Reading the interface of a minibinder against UPF0102 protein DCE43_16810

The starting design is an 86-residue helical minibinder directed at UPF0102 protein DCE43_16810 from a Planctomycetaceae bacterium, shown here as what may be a single domain. All structures and outcomes below are model predictions, untested by experiment.

Target: MTNRRHTRLGERGEQLAERHLVKLGMTVVERRHRTRRGEIDLVCRDGATLVFVEVKTRQSNRAGAPVASITPSKQRRLSRLALAYLKHHELLDCPARFDVVSVAFTENMPEPRIDHFRDAFPATGTDCFF

Starting binder: MALTRAVLRETVRRLHAAARAGDRDGKNAVLADFIDILLEQPPSPWSPAERLRRIRAKLGELPDTEGYYLLYLQLSMSFKVPPDAQ

The two are predicted to dock like this:
């Protein structure tokens, strides 16, 4: 039961994230881009920019401050996946970014909280590395 | 010098060529040139010495050809390097 609930929750979170992104005027290019090395939750376009989206879904009794943190290990993995995508499609010179969409389901609330973090990593806005 | 996609591509090409040739001095020369370019990029909250330390640490993480392309991607995103002129 718990495992099935987490799987269904993740699927709902991705659907809600997609709806949010489309409402902002973005176009979904691909859902659940799977490779032997991993999966990208959503690939979108925001005008001329390719946007690689990680969807984080949670269930919480109380909302803390939303944090779009992605571990350095996960950032490296997503960066490798995005690079492979761009090389395969000959889009290395296309503007690209990583976004995170947090979807939080709160007990006894009909609508989830959605927080969209543009340029979530590697972004100089959160930590300038030189 | 401005950090352009052309500069990034040329840097990656030179690093790849040096790696294929086993040319450590050539690789080090390319990295030194690239460090100078990165140090010129505003804005920075860090002192010049701290910037240099951070740049060297980041570049030390990229030992192979795939790593050089990851550097290209990360820098183009981090500095919002525009596409080449149309």

Binder helix 4 lies across the target: Y69, L70 and L73 meet target L83 and its neighbors, M77 rests on the target's A96–F98 strand, and E66 pairs with target R80. Binder L38, W46, R51, I55 and F79 gather around target F130, while K58 and L75 touch target F129. From helix 1, binder R5 and R9 reach target D93. Substitutions always refer to the binder, and each variant is made from, and compared with, the running best.

Variant 1. With R5K+R51M, would the binder be expected to hold the target more firmly? Result: No, less firmly. Binder R5 lies against target D93, and R51 of helix 3 against target F130. Lysine keeps the positive charge and methionine keeps a long chain, yet the variant cannot be placed reliably. Neither change can be singled out.

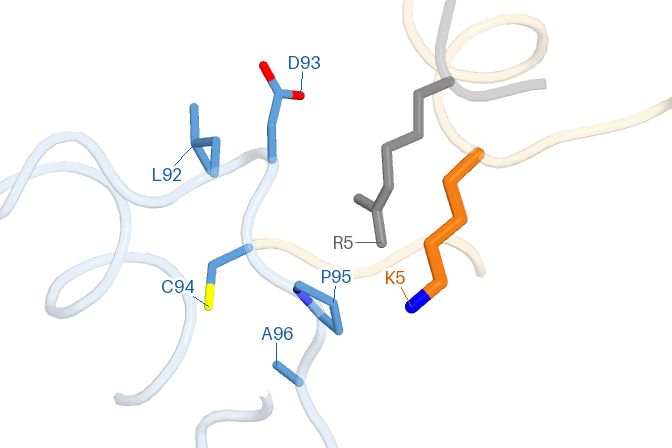
R5K overlaid on the earlier pose near target D93 and P95, with the old side chain gray, the new one orange and target residues blue. The close-ups each come from a single predicted structure, whose polar contacts are dashed; the text follows the consensus of the predictions, so the two can differ.

Variant 2. Is Y69M+L73G predicted to disrupt association with the target? Result: Yes, association is disrupted. Both helix 4 residues cover target L83, with Y69 also reaching target L92 and L73 reaching target L86. No dependable pose emerges. Removing a ring and an entire side chain probably leaves this nonpolar patch poorly covered, and glycine may also weaken the helix.

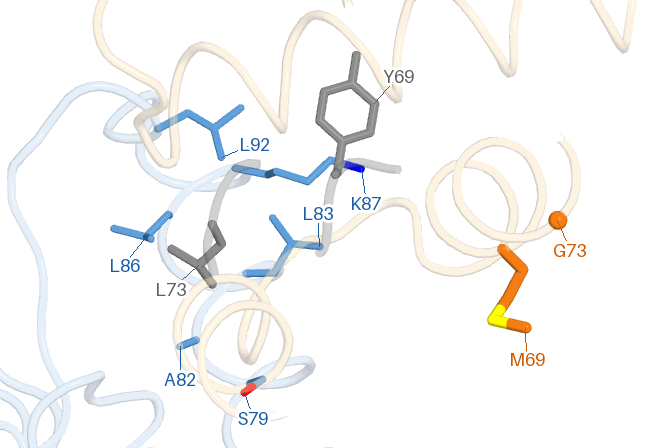
Y69M+L73G overlaid on the earlier pose beside target L83, L86 and L92.

Variant 3. If we swap in R5I+K80V, does the modelled binder hold on any differently? Result: Yes, its hold weakens. Binder R5 sits by target D93, and loop residue K80 forms a salt bridge with target D119. The new arrangement is uncertain, but replacing two positive side chains with hydrocarbons plausibly leaves those aspartates with less to attract them.

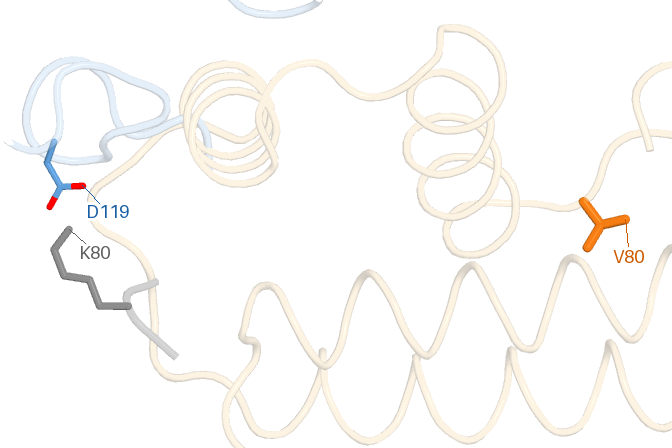
K80V overlaid on the earlier pose near target D119.

Variant 4. With R54K+Y69F, is predicted binding tightened or loosened? Result: Loosened, by the look of it. Binder R54 in helix 3 only grazes target D127–F130, while Y69 rests on target L83 and L92. The charge and the ring both survive, yet no clear pose is found. The contacts do not explain why such mild changes hurt.

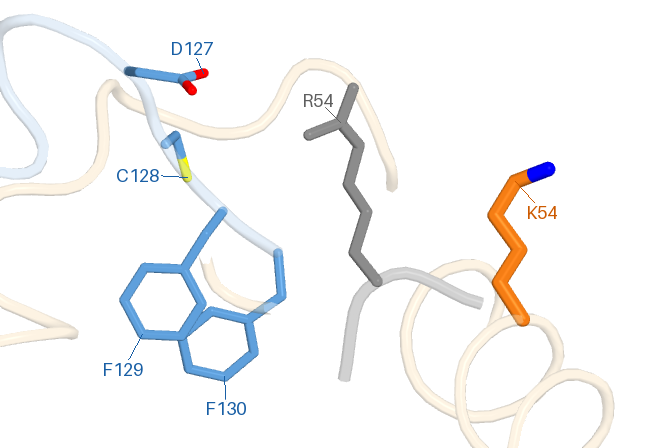
R54K overlaid on the earlier pose near target D127–F130.

Variant 5. Statement: R9E+E61D would impair recognition of the target. True? Result: True, predicted recognition is impaired. Binder R9 makes a salt bridge with target D93, whereas E61 in helix 3 has no lasting contact. The variant's placement is unresolved. Setting one acid opposite another at position 9 is the likelier cause, though it is not tested alone.

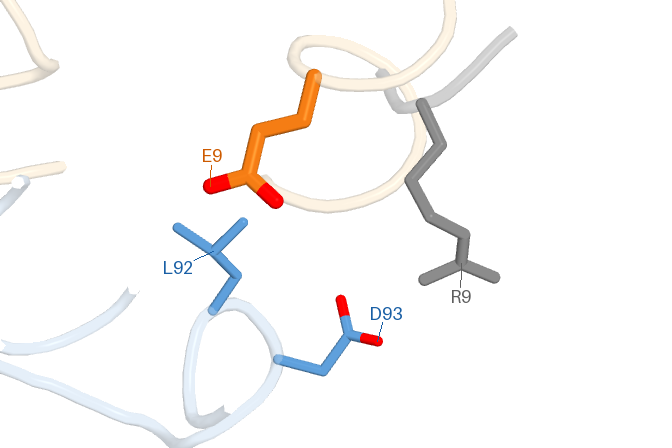
R9E overlaid on the earlier pose beside target L92 and D93.

Variant 6. So if I introduce L70K+F79M, does predicted binding go down? Result: Yes, it drops. Binder L70 sits against target S79, R80 and L83, and loop residue F79 against target F130. No trustworthy pose remains. Lysine would bring a positive charge close to target R80, and methionine gives up a ring-to-ring contact, so either could contribute.

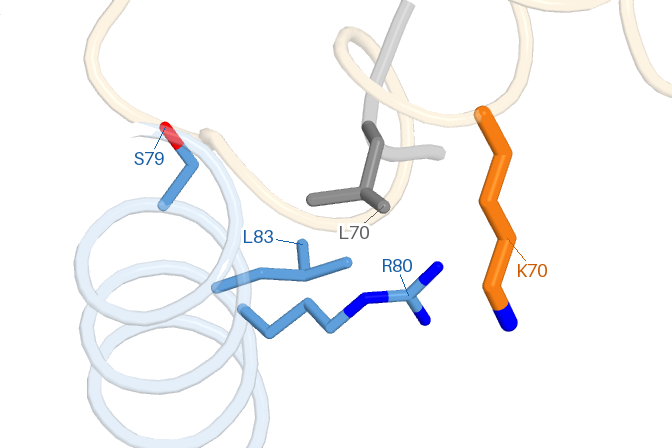
L70K overlaid on the earlier pose beside target S79, R80 and L83.

Variant 7. Would L75A+F79W give a firmer predicted hold? Result: No, a less firm one. Binder L75 in helix 4 touches target F129, and F79 touches target F130. Shrinking one side chain while enlarging the other may spoil the fit around these rings, although the model offers no reliable arrangement to check.

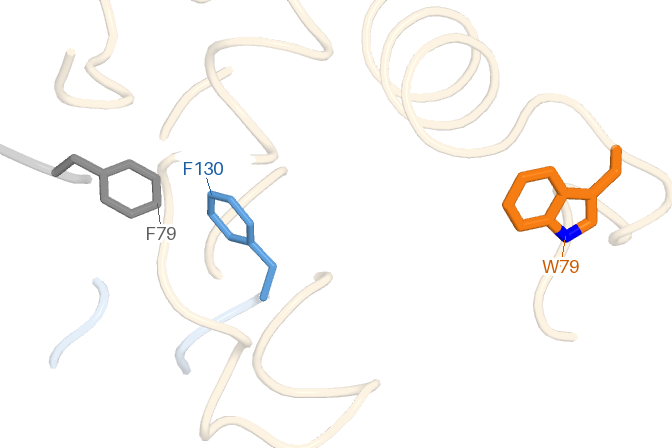
F79W overlaid on the earlier pose next to target F130.

Variant 8. Does W46R+G67D disrupt the modelled association? Result: No, association is promoted, and this becomes the running best. Binder loop position 46 gives up its contact with target F130, while position 67 in helix 4, previously without a steady partner, now meets target F129. The pose shifts: binder R56 reaches target L92 and D93, and D64 pairs with target K87, while R5 and R9 leave target D93 and L75 leaves target F129. Aspartate may suit the helix better than glycine, but the credit belongs to the pair.

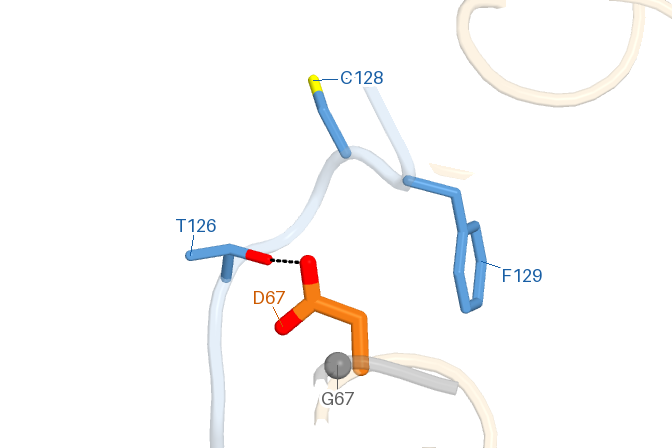
G67D near target T126, C128 and F129.

Variant 9. If we swap in S44A+K80P, does the predicted hold change? Result: Yes, it weakens greatly. Binder loop residue S44 has no regular partner, but K80 lies against target D119 and pairs with its charge. The variant finds no convincing pose. Proline removes that charge, as valine did, and may also bend the loop unfavorably.

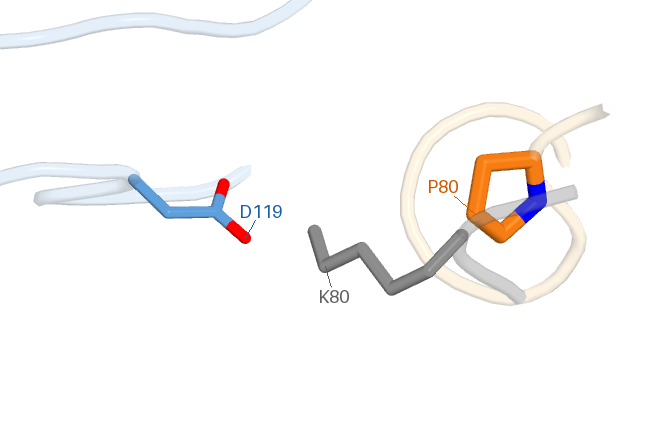
K80P overlaid on the earlier pose near target D119.

Variant 10. With R56L+E66S, is modelled binding tightened or loosened? Result: Loosened, it appears. Binder R56 in helix 3 touches target L92 and pairs with target D93, while E66 pairs with target R37 and R80. Neither leucine nor serine can form a salt bridge, which may be why the variant has no well-defined placement.

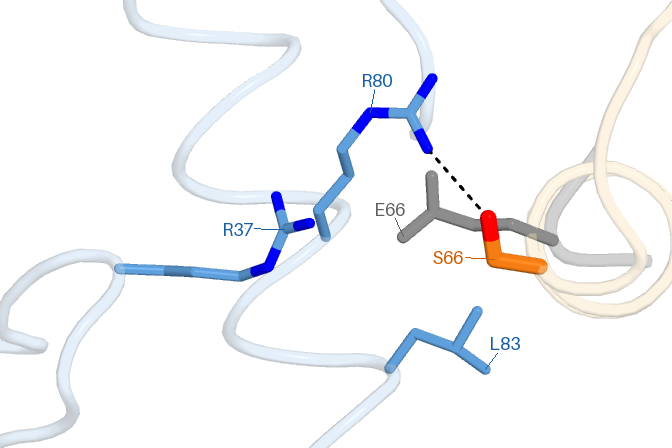
E66S near target R37, R80 and L83.

Variant 11. Statement: S47V+R54A would impair recognition of the target. True? Result: Not true; predicted recognition improves greatly, making this the running best. Neither binder loop position 47 nor helix 3 position 54 contacts the target steadily, before or after. The pose shifts, however: binder R5 gains a salt bridge and a backbone hydrogen bond with target D93, and L8 settles against that same residue. Binder R56 releases target L92 and D93, and D64 releases target K87. The effect seems indirect, perhaps through the binder's own shape, and cannot be assigned to one substitution.

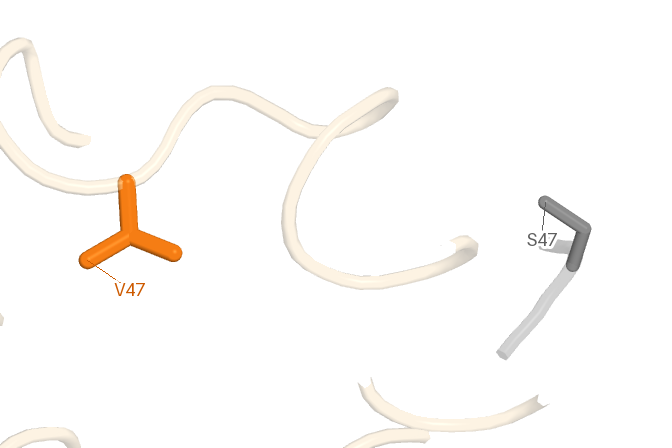
S47V, with the old binder overlaid on the new pose and no target residue near enough to draw.

Variant 12. So if I introduce R51D+L73D, does computed binding go down? Result: Yes, it drops sharply. Binder R51 now pairs with target D127, and L73 nestles among target L83, L86 and A123. No credible pose survives. One aspartate would face a like charge and the other would be buried among nonpolar groups, both probably costly.

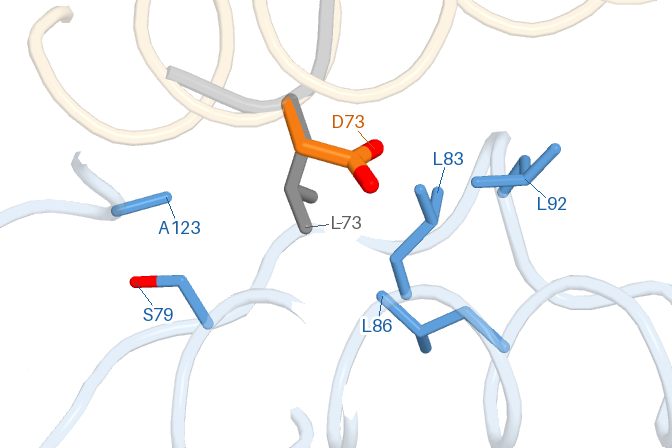
L73D overlaid on the earlier pose among target L83, L86 and A123.

Variant 13. Carrying H16D+D25A, would the binder be expected to hold on more firmly? Result: No, about as firmly as before, so the running best stands. Binder H16 in helix 1 only brushes target L92, and D25 in helix 2 has no stable contact. Neither replacement engages the target. The salt bridge from binder E66 to target K87 disappears with little apparent cost.

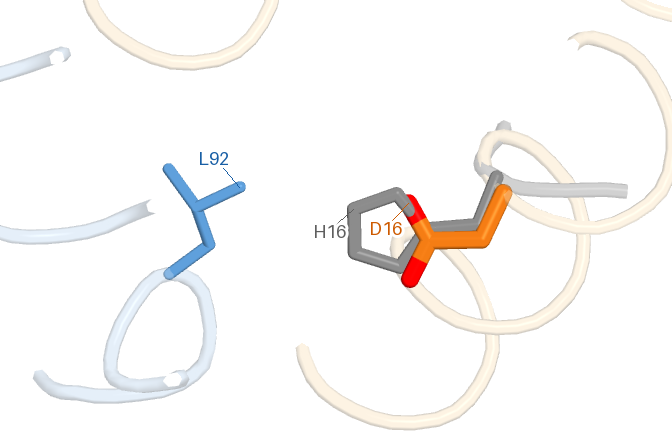
H16D near target L92.

Variant 14. Is R5K+L73M predicted to disrupt association? Result: No, association is essentially unaffected, and the variant is not carried forward. Binder K5 still touches target D93 but lacks arginine's salt bridge, hydrogen bond and contacts with target C94 and P95. Binder M73 keeps target L83 and L86, trading target A123 for S79 and A82. Elsewhere, binder R51 moves from target D127 to F130, I55 and Q74 gain contacts, and L62 and P63 lose some. Methionine plausibly preserves the nonpolar cover that glycine and aspartate cannot supply.

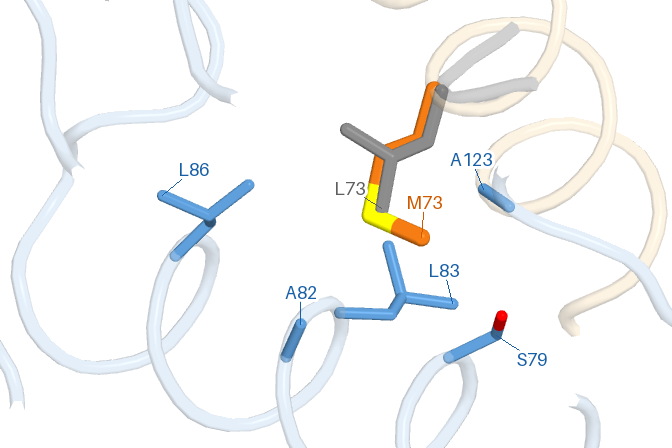
L73M beside target S79, A82, L83, L86 and A123.

Variant 15. If we swap in K58F+Q74R, does the modelled binder hold on any differently? Result: Yes, far more weakly. Binder K58 in helix 3 rests on target F130, while Q74 in helix 4 touches target A123 and hydrogen-bonds to target T126 and D127. The variant's position is unclear. Although a ring beside F130 and a positive charge near D127 sound attractive, the bulkier groups may not fit.

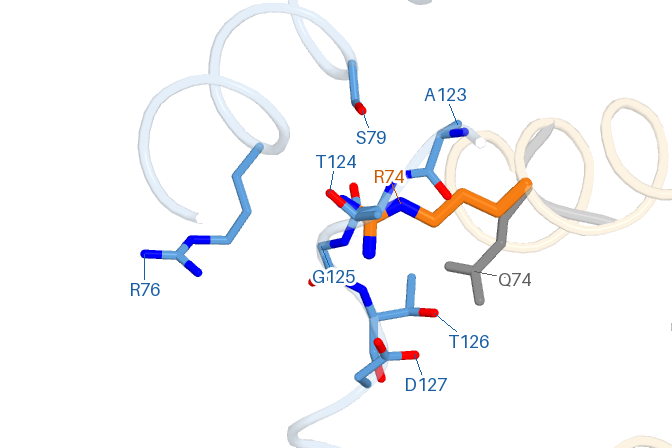
Q74R overlaid on the earlier pose near target R76 and A123–D127.

Variant 16. With I55L+L70Q, is predicted binding tightened or loosened? Result: Loosened, and by a wide margin. Binder position 55 in helix 3 moves from target F130 to F129. Binder Q70 keeps target L83 and hydrogen-bonds to the backbone of target T124, but loses leucine's contacts with target S79, R80, G125 and T126. As the pose shifts, binder R9 and R51 lose their salt bridges and K58 leaves target F130. One new hydrogen bond seems poor compensation, though both substitutions may share the blame.

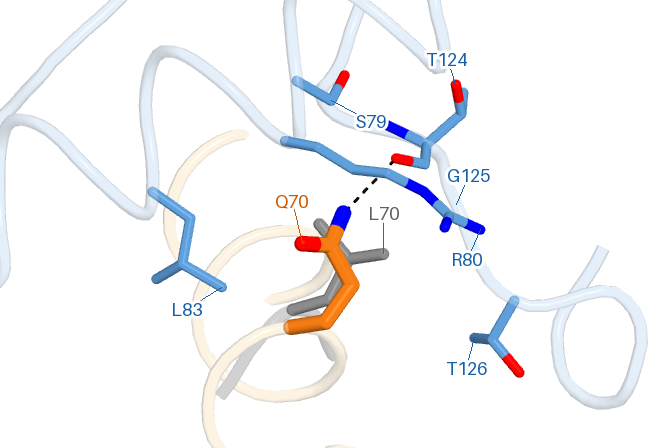
L70Q near target S79, R80, L83 and T124–T126.

The best design overall is variant 11, which carries W46R+S47V+R54A+G67D. It is predicted to bind far better than the start, with a confidently modelled interface.

Final binder: MALTRAVLRETVRRLHAAARAGDRDGKNAVLADFIDILLEQPPSPRVPAERLRAIRAKLGELPDTEDYYLLYLQLSMSFKVPPDAQ

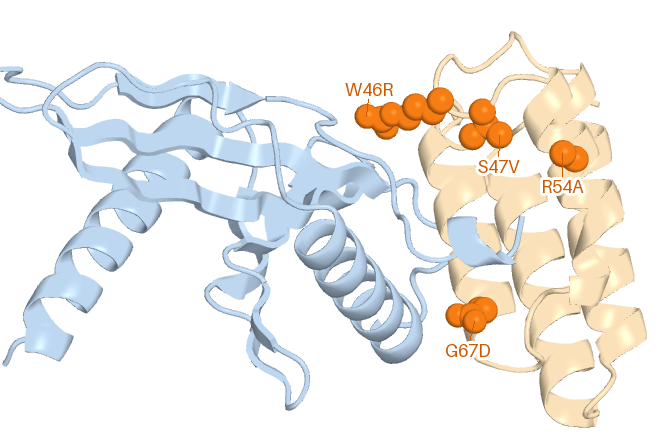
The final complex, with the target pale blue, the binder pale orange and side chains that differ from the start shown as orange spheres.

What does this target want from a binder? The predictions favor a largely nonpolar helix 4 face, with binder Y69, L70, L73 and M77 covering target L83, L86, L92 and the A96–F98 strand. Methionine appears acceptable at 73. Binder Q74 adds hydrogen bonds to target T126 and D127, while I55, K58, L62, P63 and L71 enclose target F129 and F130.

Around this core, the predictions favor complementary charges. Binder R5 and R9 meet target D93, R51 meets target D127, and R46 meets target D119 in the final pose, although lysine appears tolerable at 5 in that setting. Binder E66 and D67 face target K87 and R80, respectively. Away from the target, V47 and A54 are favored as a pair.

The predictions argue against glycine or aspartate at binder position 73, polar or charged groups at 70, acids at 9 or 51, and the bulkier pairing of F58 with R74. Every substitution was made alongside another, so these single-position preferences remain inferences.